# Tuning a minibinder against a hemerythrin domain

The target is a hemerythrin HHE cation binding domain-containing protein from Euryarchaeota, and the starting design is a helical minibinder of 74 residues.

Target sequence: MGQNILDLLRREHVKVLSQLDELQRRGISDRAEKYNQMKNNLLPHMAGEERVFYPRLGERGLHDLVAASREEHTAIRALIDRLNSIPPTDEDSWVRLIPDLREAMRSHLDREEKTVFEATRERLDNAELLHIGDRFEEAKGKAHLRPLR

Starting design: MSDEEIIHEALRNVIDYMIYLAKNPDNISKKDLRKFLKQIEKLQRMMKASPDPEEPLLIMLQKQYNRIKRLLRR

Predicted complex (target, then binder):
Amino acid sequence: MGQNILDLLRREHVKVLSQLDELQRRGISDRAEKYNQMKNNLLPHMAGEERVFYPRLGERGLHDLVAASREEHTAIRALIDRLNSIPPTDEDSWVRLIPDLREAMRSHLDREEKTVFEATRERLDNAELLHIGDRFEEAKGKAHLRPLR
Amino acid sequence: MSDEEIIHEALRNVIDYMIYLAKNPDNISKKDLRKFLKQIEKLQRMMKASPDPEEPLLIMLQKQYNRIKRLLRR
């Protein structure tokens, strides 16, 4: 049962935002593990988009939209890199800084789901969307077994 | 605020402006463009002063800087 790429991405977006909402709270148990779980969803998600989804859009004349999305990913990774330096026990810093990542992600995902997805539907039919979905899932499976490089 | 927290906030501000520009490429006021340019310059200075600068981020920031300069000239 394959799913088209847009439905897959939308569901992963909901999951990551839910994980970021949880990470914003005080008193959560095992913040370090929950943060790693969020990264294990988000980082393969972004890599899969960059390796599988975005190239297909570039082939269909959407180079500017793709370039913007790639630049947003670069900045989001930079936020993650900064958070990685915060000790897991420093709750005040986490509660203050996670909202920045969450808001950056929300803004990025809003643009992607409204602008990028609309442009995708205008240029790709359902069969191709299903094929890209299959390739996206395959790429993420390889990322879990071997880091993307 | 620590140096890392200051950089983190500046980066979030830059990301917000990047996304806003991507949504509104033709309808951005010069006042907003100048504000964004200042945020880019601030983050560039902080990253260049860092002992471990992130080259992909610096490249992306320079592209955004150049884009805004072009938009201000129209």
């Amino acid at each position: 049962m394959g799913q088209n790429i847009l439905d897959l991405l939308r569901r992963e977006h909901v999951k990551v935002l839910s994980q970021l909402d949880e990470l914003q709270r005080r008193g959560i148990s095992d913040r370090a593990e929950k943060y790693n779980q969020m990264k294990n969803n988000l980082l393969p998600h972004m890599a899969g988009e960059e390796r599988v989804f975005y190239p297909r859009l570039g082939e269909r004349g959407l180079h500017d939209l793709v370039a913007a999305s790639r630049e947003e990913h670069t900045a989001i990774r930079a936020l993650i890199d900064r958070l990685n330096s915060i000790p897991p026990t420093d709750e005040d810093s986490w509660v203050r800084l996670i909202p920045d990542l969450r808001e950056a992600m929300r803004s990025h995902l809003d643009r992607e789901e409204k602008t990028v997805f609309e442009a995708t539907r205008e240029r790709l039919d359902n069969a191709e969307l299903l094929h890209i979905g299959d390739r996206f899932e395959e790429a993420k499976g390889k990322a879990h077994l071997r880091p993307l490089r | 605020m620590s140096d890392e927290e200051i950089i983190h906030e500046a980066l979030r501000n830059v990301i917000d402006y990047m996304i806003y520009l991507a949504k509104n490429p033709d309808n951005i006021s010069k006042k907003d463009l100048r504000k964004f340019l200042k945020q880019i310059e601030k983050l560039q200075r902080m990253m260049k002063a860092s002992p471990d600068p992130e080259e992909p981020l610096l490249i992306m920031l320079q592209k955004q800087y150049n884009r805004i300069k072009r938009l201000l000239r129209r």

The binder lays its first helix across helices of the target. Binder residues H8, L11 and I15 gather around the target's L79, while I19 meets its E72, S107, H108 and R111. Binder E4, E5, R12 and K23 form salt bridges with target R82, R96, D100 and D110, respectively. A loop and the third helix run alongside, reaching from the target's R82 to its E71.

Nothing here was measured in a lab: the structures are predictions, and each effect is judged from the computed interface. All substitutions are in the binder.

## Step 1: E54R and M60N

With E54R and M60N, predicted affinity is far lower. Loop residue E54 had a salt bridge to target R82, and M60, in the third helix, rested against target E71 and A75. The variant has no reliable placement. Arginine may repel R82, and asparagine offers less nonpolar surface than methionine, but their effects cannot be separated.

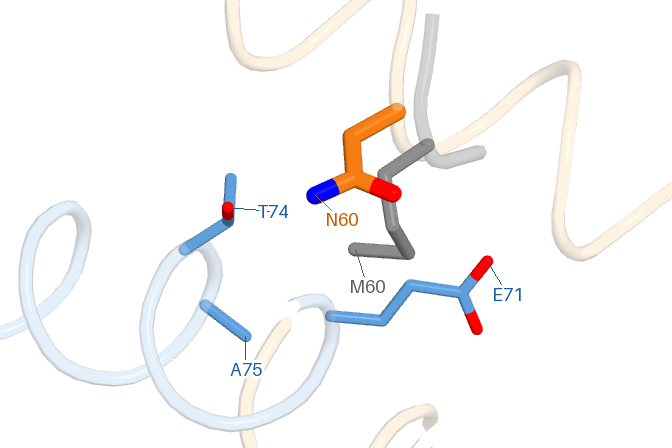
M60N, laid onto the earlier pose near target E71, T74 and A75, with the old side chain gray, the new one orange and target residues blue. Only one of the repeated predictions is pictured each time, with dashes for its possible hydrogen bonds; the text counts only contacts that most of the models share.

## Step 2: K23I and E54K

The modelled interaction gets much weaker with K23I and E54K, and no convincing pose emerges. Isoleucine cannot keep K23's salt bridge to target D110, while lysine at 54 puts a positive charge near target R82. Either could be costly.

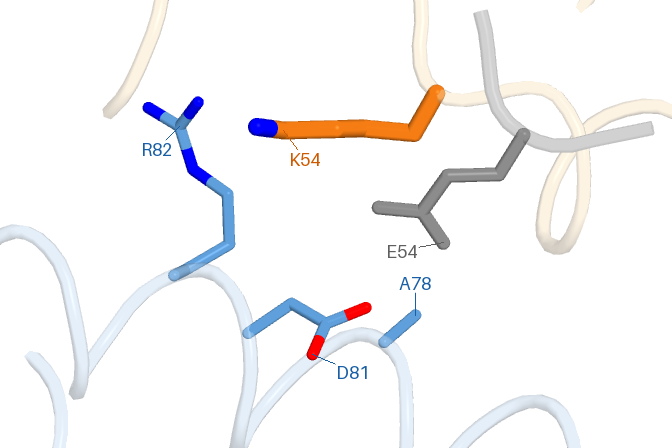
E54K beside target A78, D81 and R82.

## Step 3: E55P

E55P makes the modelled interaction much stronger and becomes the running best. Neither residue has a steady target contact from this spot at the start of the third helix, but the surroundings shift. Binder D52 gains a backbone hydrogen bond to target R82, E4 settles against that arginine, and E54 moves against target D81. Binder M47's contact and E54's salt bridge with R82 both disappear.

Proline restricts the backbone and often suits a helix's first turn, so it may steady the adjoining loop.

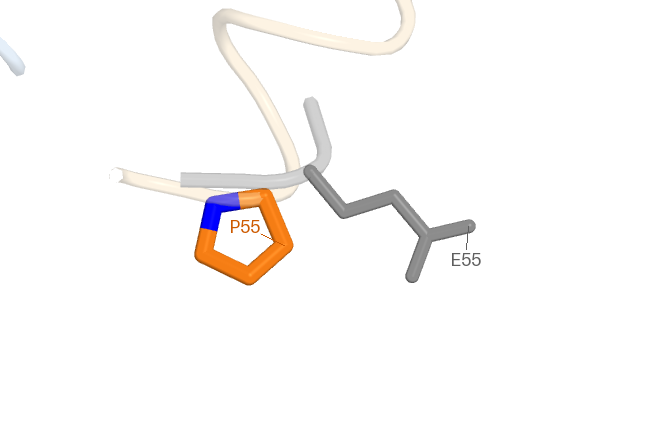
E55P, with no target residue close enough to draw.

## Step 4: M18F and L57I

Pairing M18F with L57I sharply lowers predicted affinity. Binder M18 lay against target E71 and E72, and L57 against target A78; the new complex is too uncertain to read. A rigid ring or a branch next to the backbone may fit poorly where more flexible side chains sat.

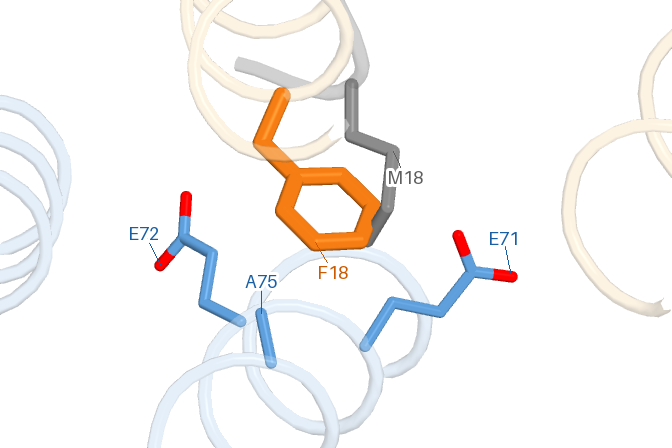
M18F near target E71, E72 and A75.

## Step 5: A22L

A22L alone leaves the modelled interaction far weaker, without a dependable pose. The alanine sits on the first helix, right against target R111, so there is probably little room for leucine.

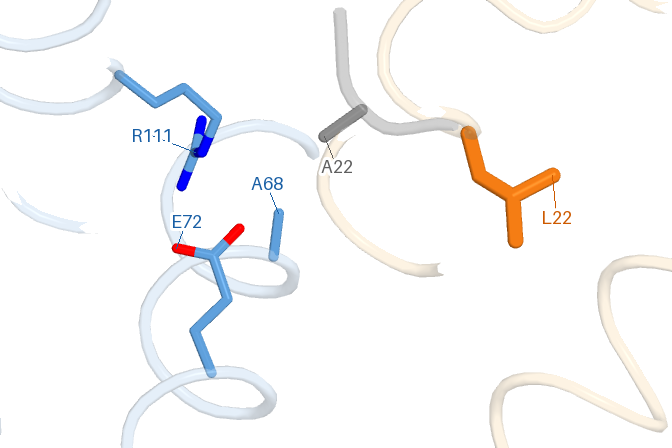
A22L, laid onto the earlier pose, with target A68, E72 and R111.

## Step 6: E4A and I19L

Predicted affinity falls steeply with E4A and I19L. Alanine gives up E4's salt bridge to target R82, and leucine reshapes the side chain nestled among target E72, S107, H108 and R111. With no trustworthy structure, the blame stays unassigned.

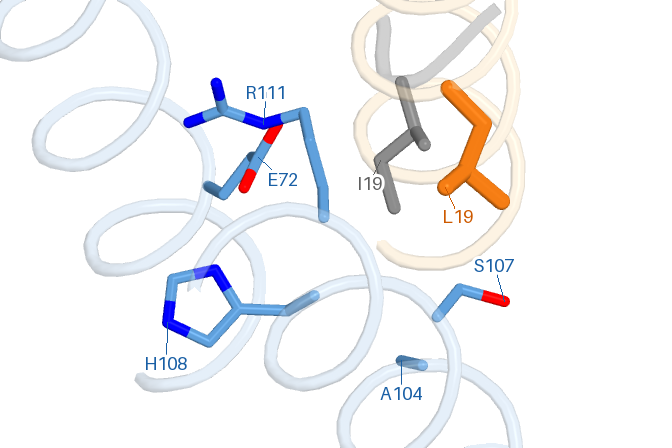
I19L, laid onto the earlier pose, among target E72, A104, S107, H108 and R111.

## Step 7: R12H and I19Q

R12H with I19Q gives a much weaker modelled interaction, and the binder finds no clear position. Histidine, shorter and mostly neutral, is a poor stand-in for R12's salt bridge to target D100. Glutamine brings a polar amide into the space that isoleucine filled.

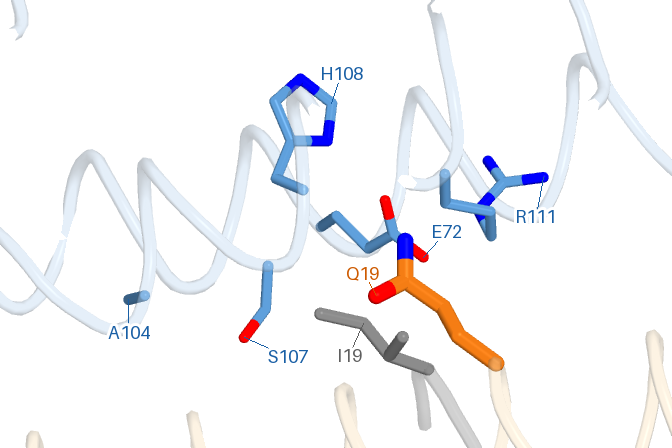
I19Q, laid onto the earlier pose, with target E72, A104, S107, H108 and R111.

## Step 8: A22Q and R67A

For A22Q plus R67A, predicted affinity is far lower and the pose unresolved. Binder R67, in the third helix, only grazed target E71, whereas A22 pressed against target R111. Crowding at 22 would fit the leucine result, though losing R67 may contribute.

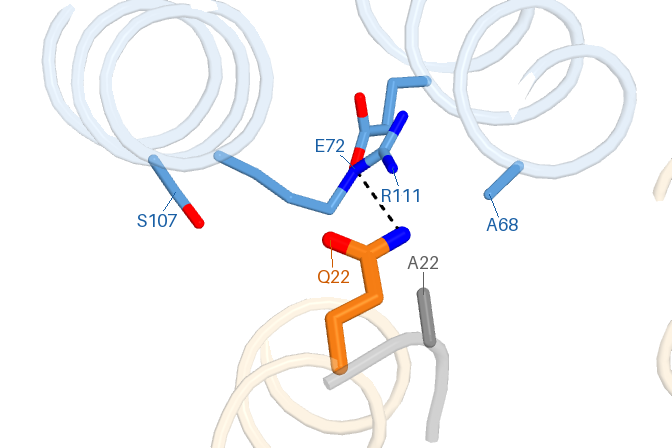
A22Q near target A68, E72, S107 and R111.

## Step 9: I7M and I15V

The modelled interaction weakens greatly with I7M and I15V. Methionine keeps position 7's contact with target R82. Valine still touches target A75 and A104 but no longer reaches L79, which may loosen the hydrophobic center. Elsewhere, binder M18 leaves target E72, and R82 loses its close fit with binder E4 and its hydrogen bond to D52's backbone.

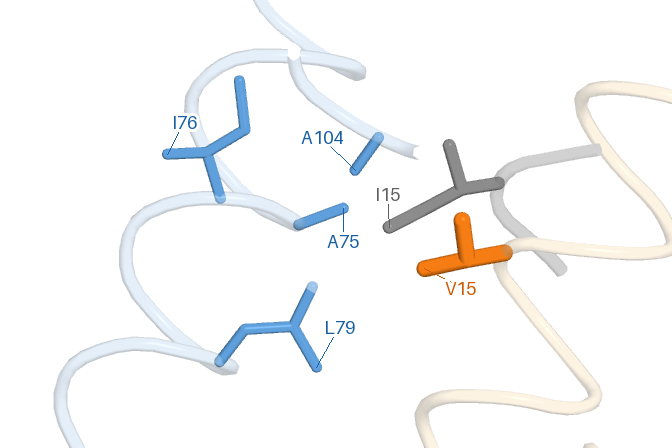
I15V facing target A75, I76, L79 and A104.

## Step 10: I19T

I19T brings a large drop in predicted affinity, leaving no credible pose. Threonine branches like isoleucine but is smaller and polar. Since this is the only change, it suggests that the hollow between target E72, S107, H108 and R111 needs isoleucine's nonpolar bulk and shape.

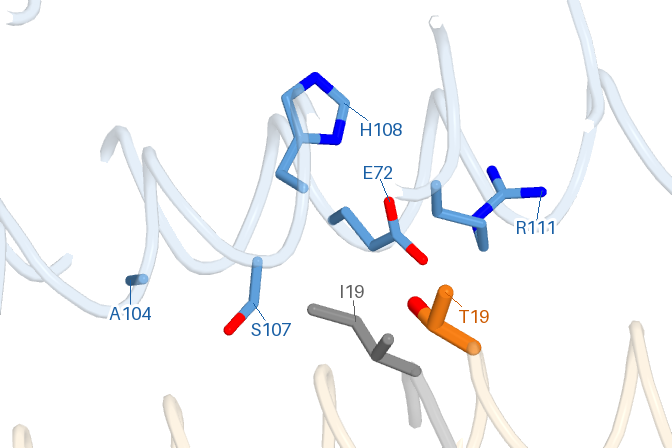
I19T, laid onto the earlier pose, beside target E72, A104, S107, H108 and R111.

## Step 11: R12E and E54D

Predicted affinity is lower with R12E and E54D, and the binder docks differently. Position 12 trades its salt bridge with target D100 for bridges to target R10 and R121. Position 54 leaves target A78 and D81 to pair with target R11 and K15. Reversing the charge opposite D100 plausibly disfavors the original site.

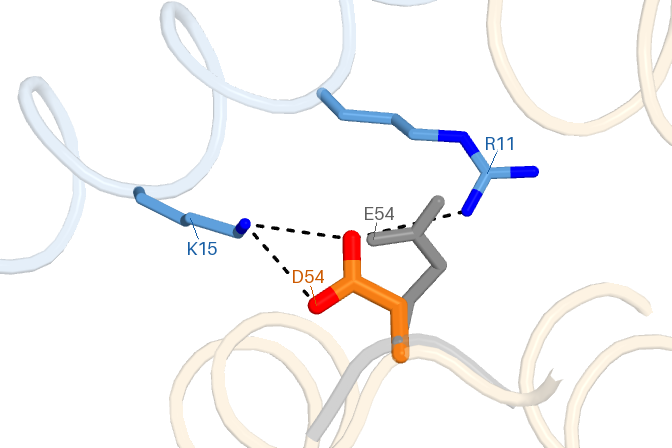
E54D near target R11 and K15, with the old binder laid onto the new pose.

## Step 12: I19E and L57F

Together, I19E and L57F make the modelled interaction far weaker. No firm pose remains to inspect, but glutamate would place a negative charge next to target E72, and phenylalanine may be too bulky where L57 met target A78.

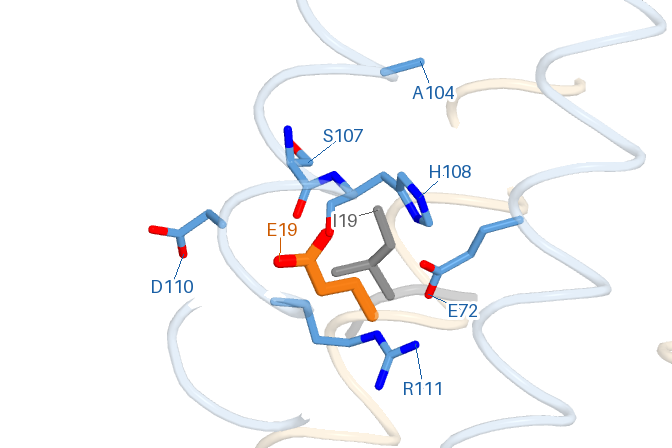
I19E, laid onto the earlier pose, with target E72, A104, S107, H108, D110 and R111.

## Step 13: I7M and S50N

Combining I7M with S50N lowers predicted affinity. M7 still leans on target R82, but loop residue 50 goes from hydrogen bonding with that arginine to merely brushing it. Binder E4's salt bridge and D52's backbone hydrogen bond to R82 vanish too, suggesting that this polar network is easily disturbed.

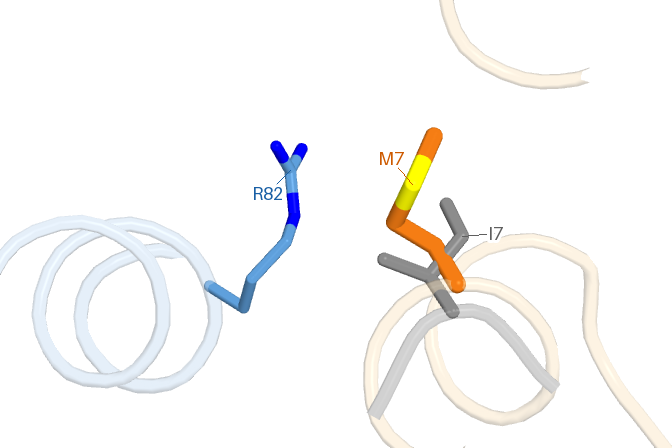
I7M next to target R82.

## Step 14: L11K and I15A

With L11K and I15A, predicted affinity is much lower and the binder's placement is uncertain. L11 covered target A78 and L79, and I15 covered target A75, L79 and A104. Lysine would bury a charge on this hydrophobic patch, and alanine would leave a gap.

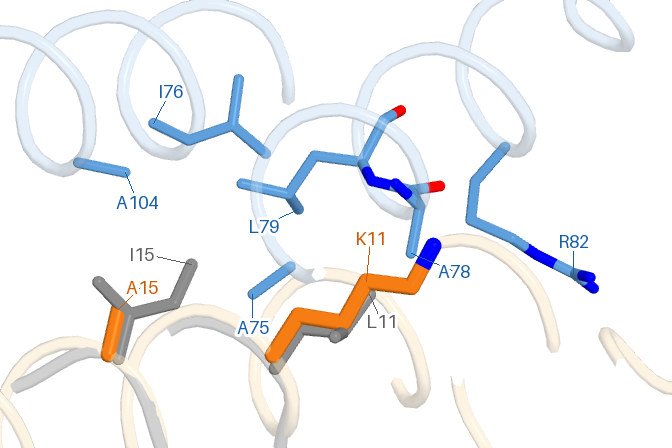
I15A and L11K, laid onto the earlier pose, over target A75, I76, A78, L79, R82 and A104.

## Step 15: E41R and E54Y

E41R and E54Y raise predicted affinity, and both join E55P in the running best. Position 41, in the second helix, has no lasting target contact before or after. Y54 keeps the contacts with target A78 and D81, adds R77, and removes a negative charge beside D81. That makes tyrosine the likelier contributor, although it is never tested alone. The gain comes even as binder D52 loses its hydrogen bond to target R82 and approaches the like-charged D81.

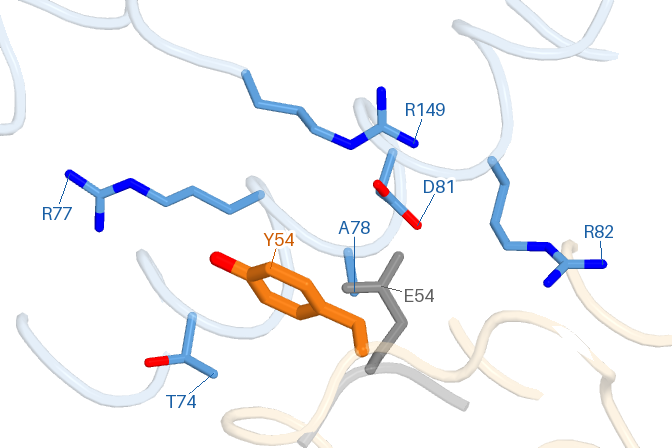
E54Y among target T74, R77, A78, D81, R82 and R149.

## Step 16: I7L and I68T

The modelled interaction gets stronger with I7L and I68T, and both are kept. Leucine touches target R82 as isoleucine did, and position 68, in the third helix, makes no steady target contact either way. Binder H8 gains a hydrogen bond to target D100, R67 forms a salt bridge with target E71, and D52's backbone regains its bond to R82. The edited residues' own contacts do not explain these gains.

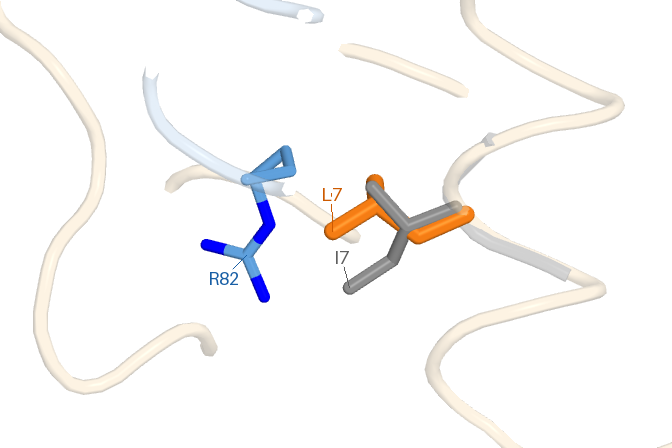
I7L against target R82.

## The final design

The best design carries I7L, E41R, E54Y, E55P and I68T. Its interface is confidently modelled, and its predicted affinity is far higher than the starting design's.

Final design: MSDEEILHEALRNVIDYMIYLAKNPDNISKKDLRKFLKQIRKLQRMMKASPDPYPPLLIMLQKQYNRTKRLLRR

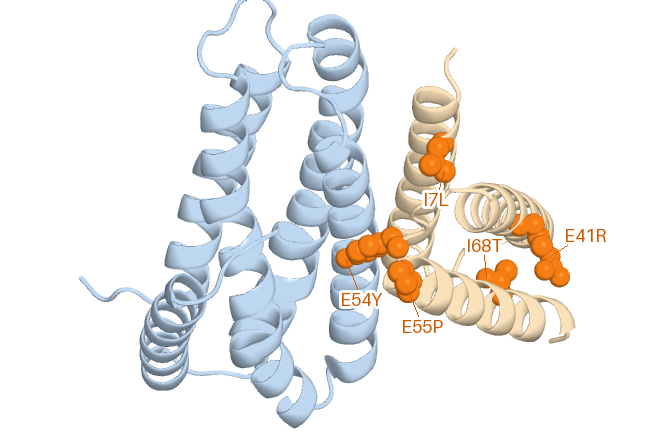
The final complex, with the target pale blue, the binder pale orange and the changed side chains as orange spheres.

## What this target wants

The predictions favor a first helix with full-sized hydrophobic side chains, L11 and I15, over the target's A75, A78, L79 and A104. They favor isoleucine at 19 and a small alanine at 22, beside target R111. The evidence is clearest at 19 and 22, which were each changed alone.

Around that center, the favored design pairs binder E4, E5, R12, K23 and R67 with target R82, R96, D100, D110 and E71, respectively. Binder H8, L7, S50 and the backbone of D52 also surround R82, while M18, L57 and M60 cover the flank from target E71 to A78. Proline at 55 gives the clearest predicted gain, and tyrosine appears to suit 54.

The predictions argue against enlarging 22, shrinking the hydrophobic center or making it polar, and, less certainly, breaking the salt bridges along the first helix.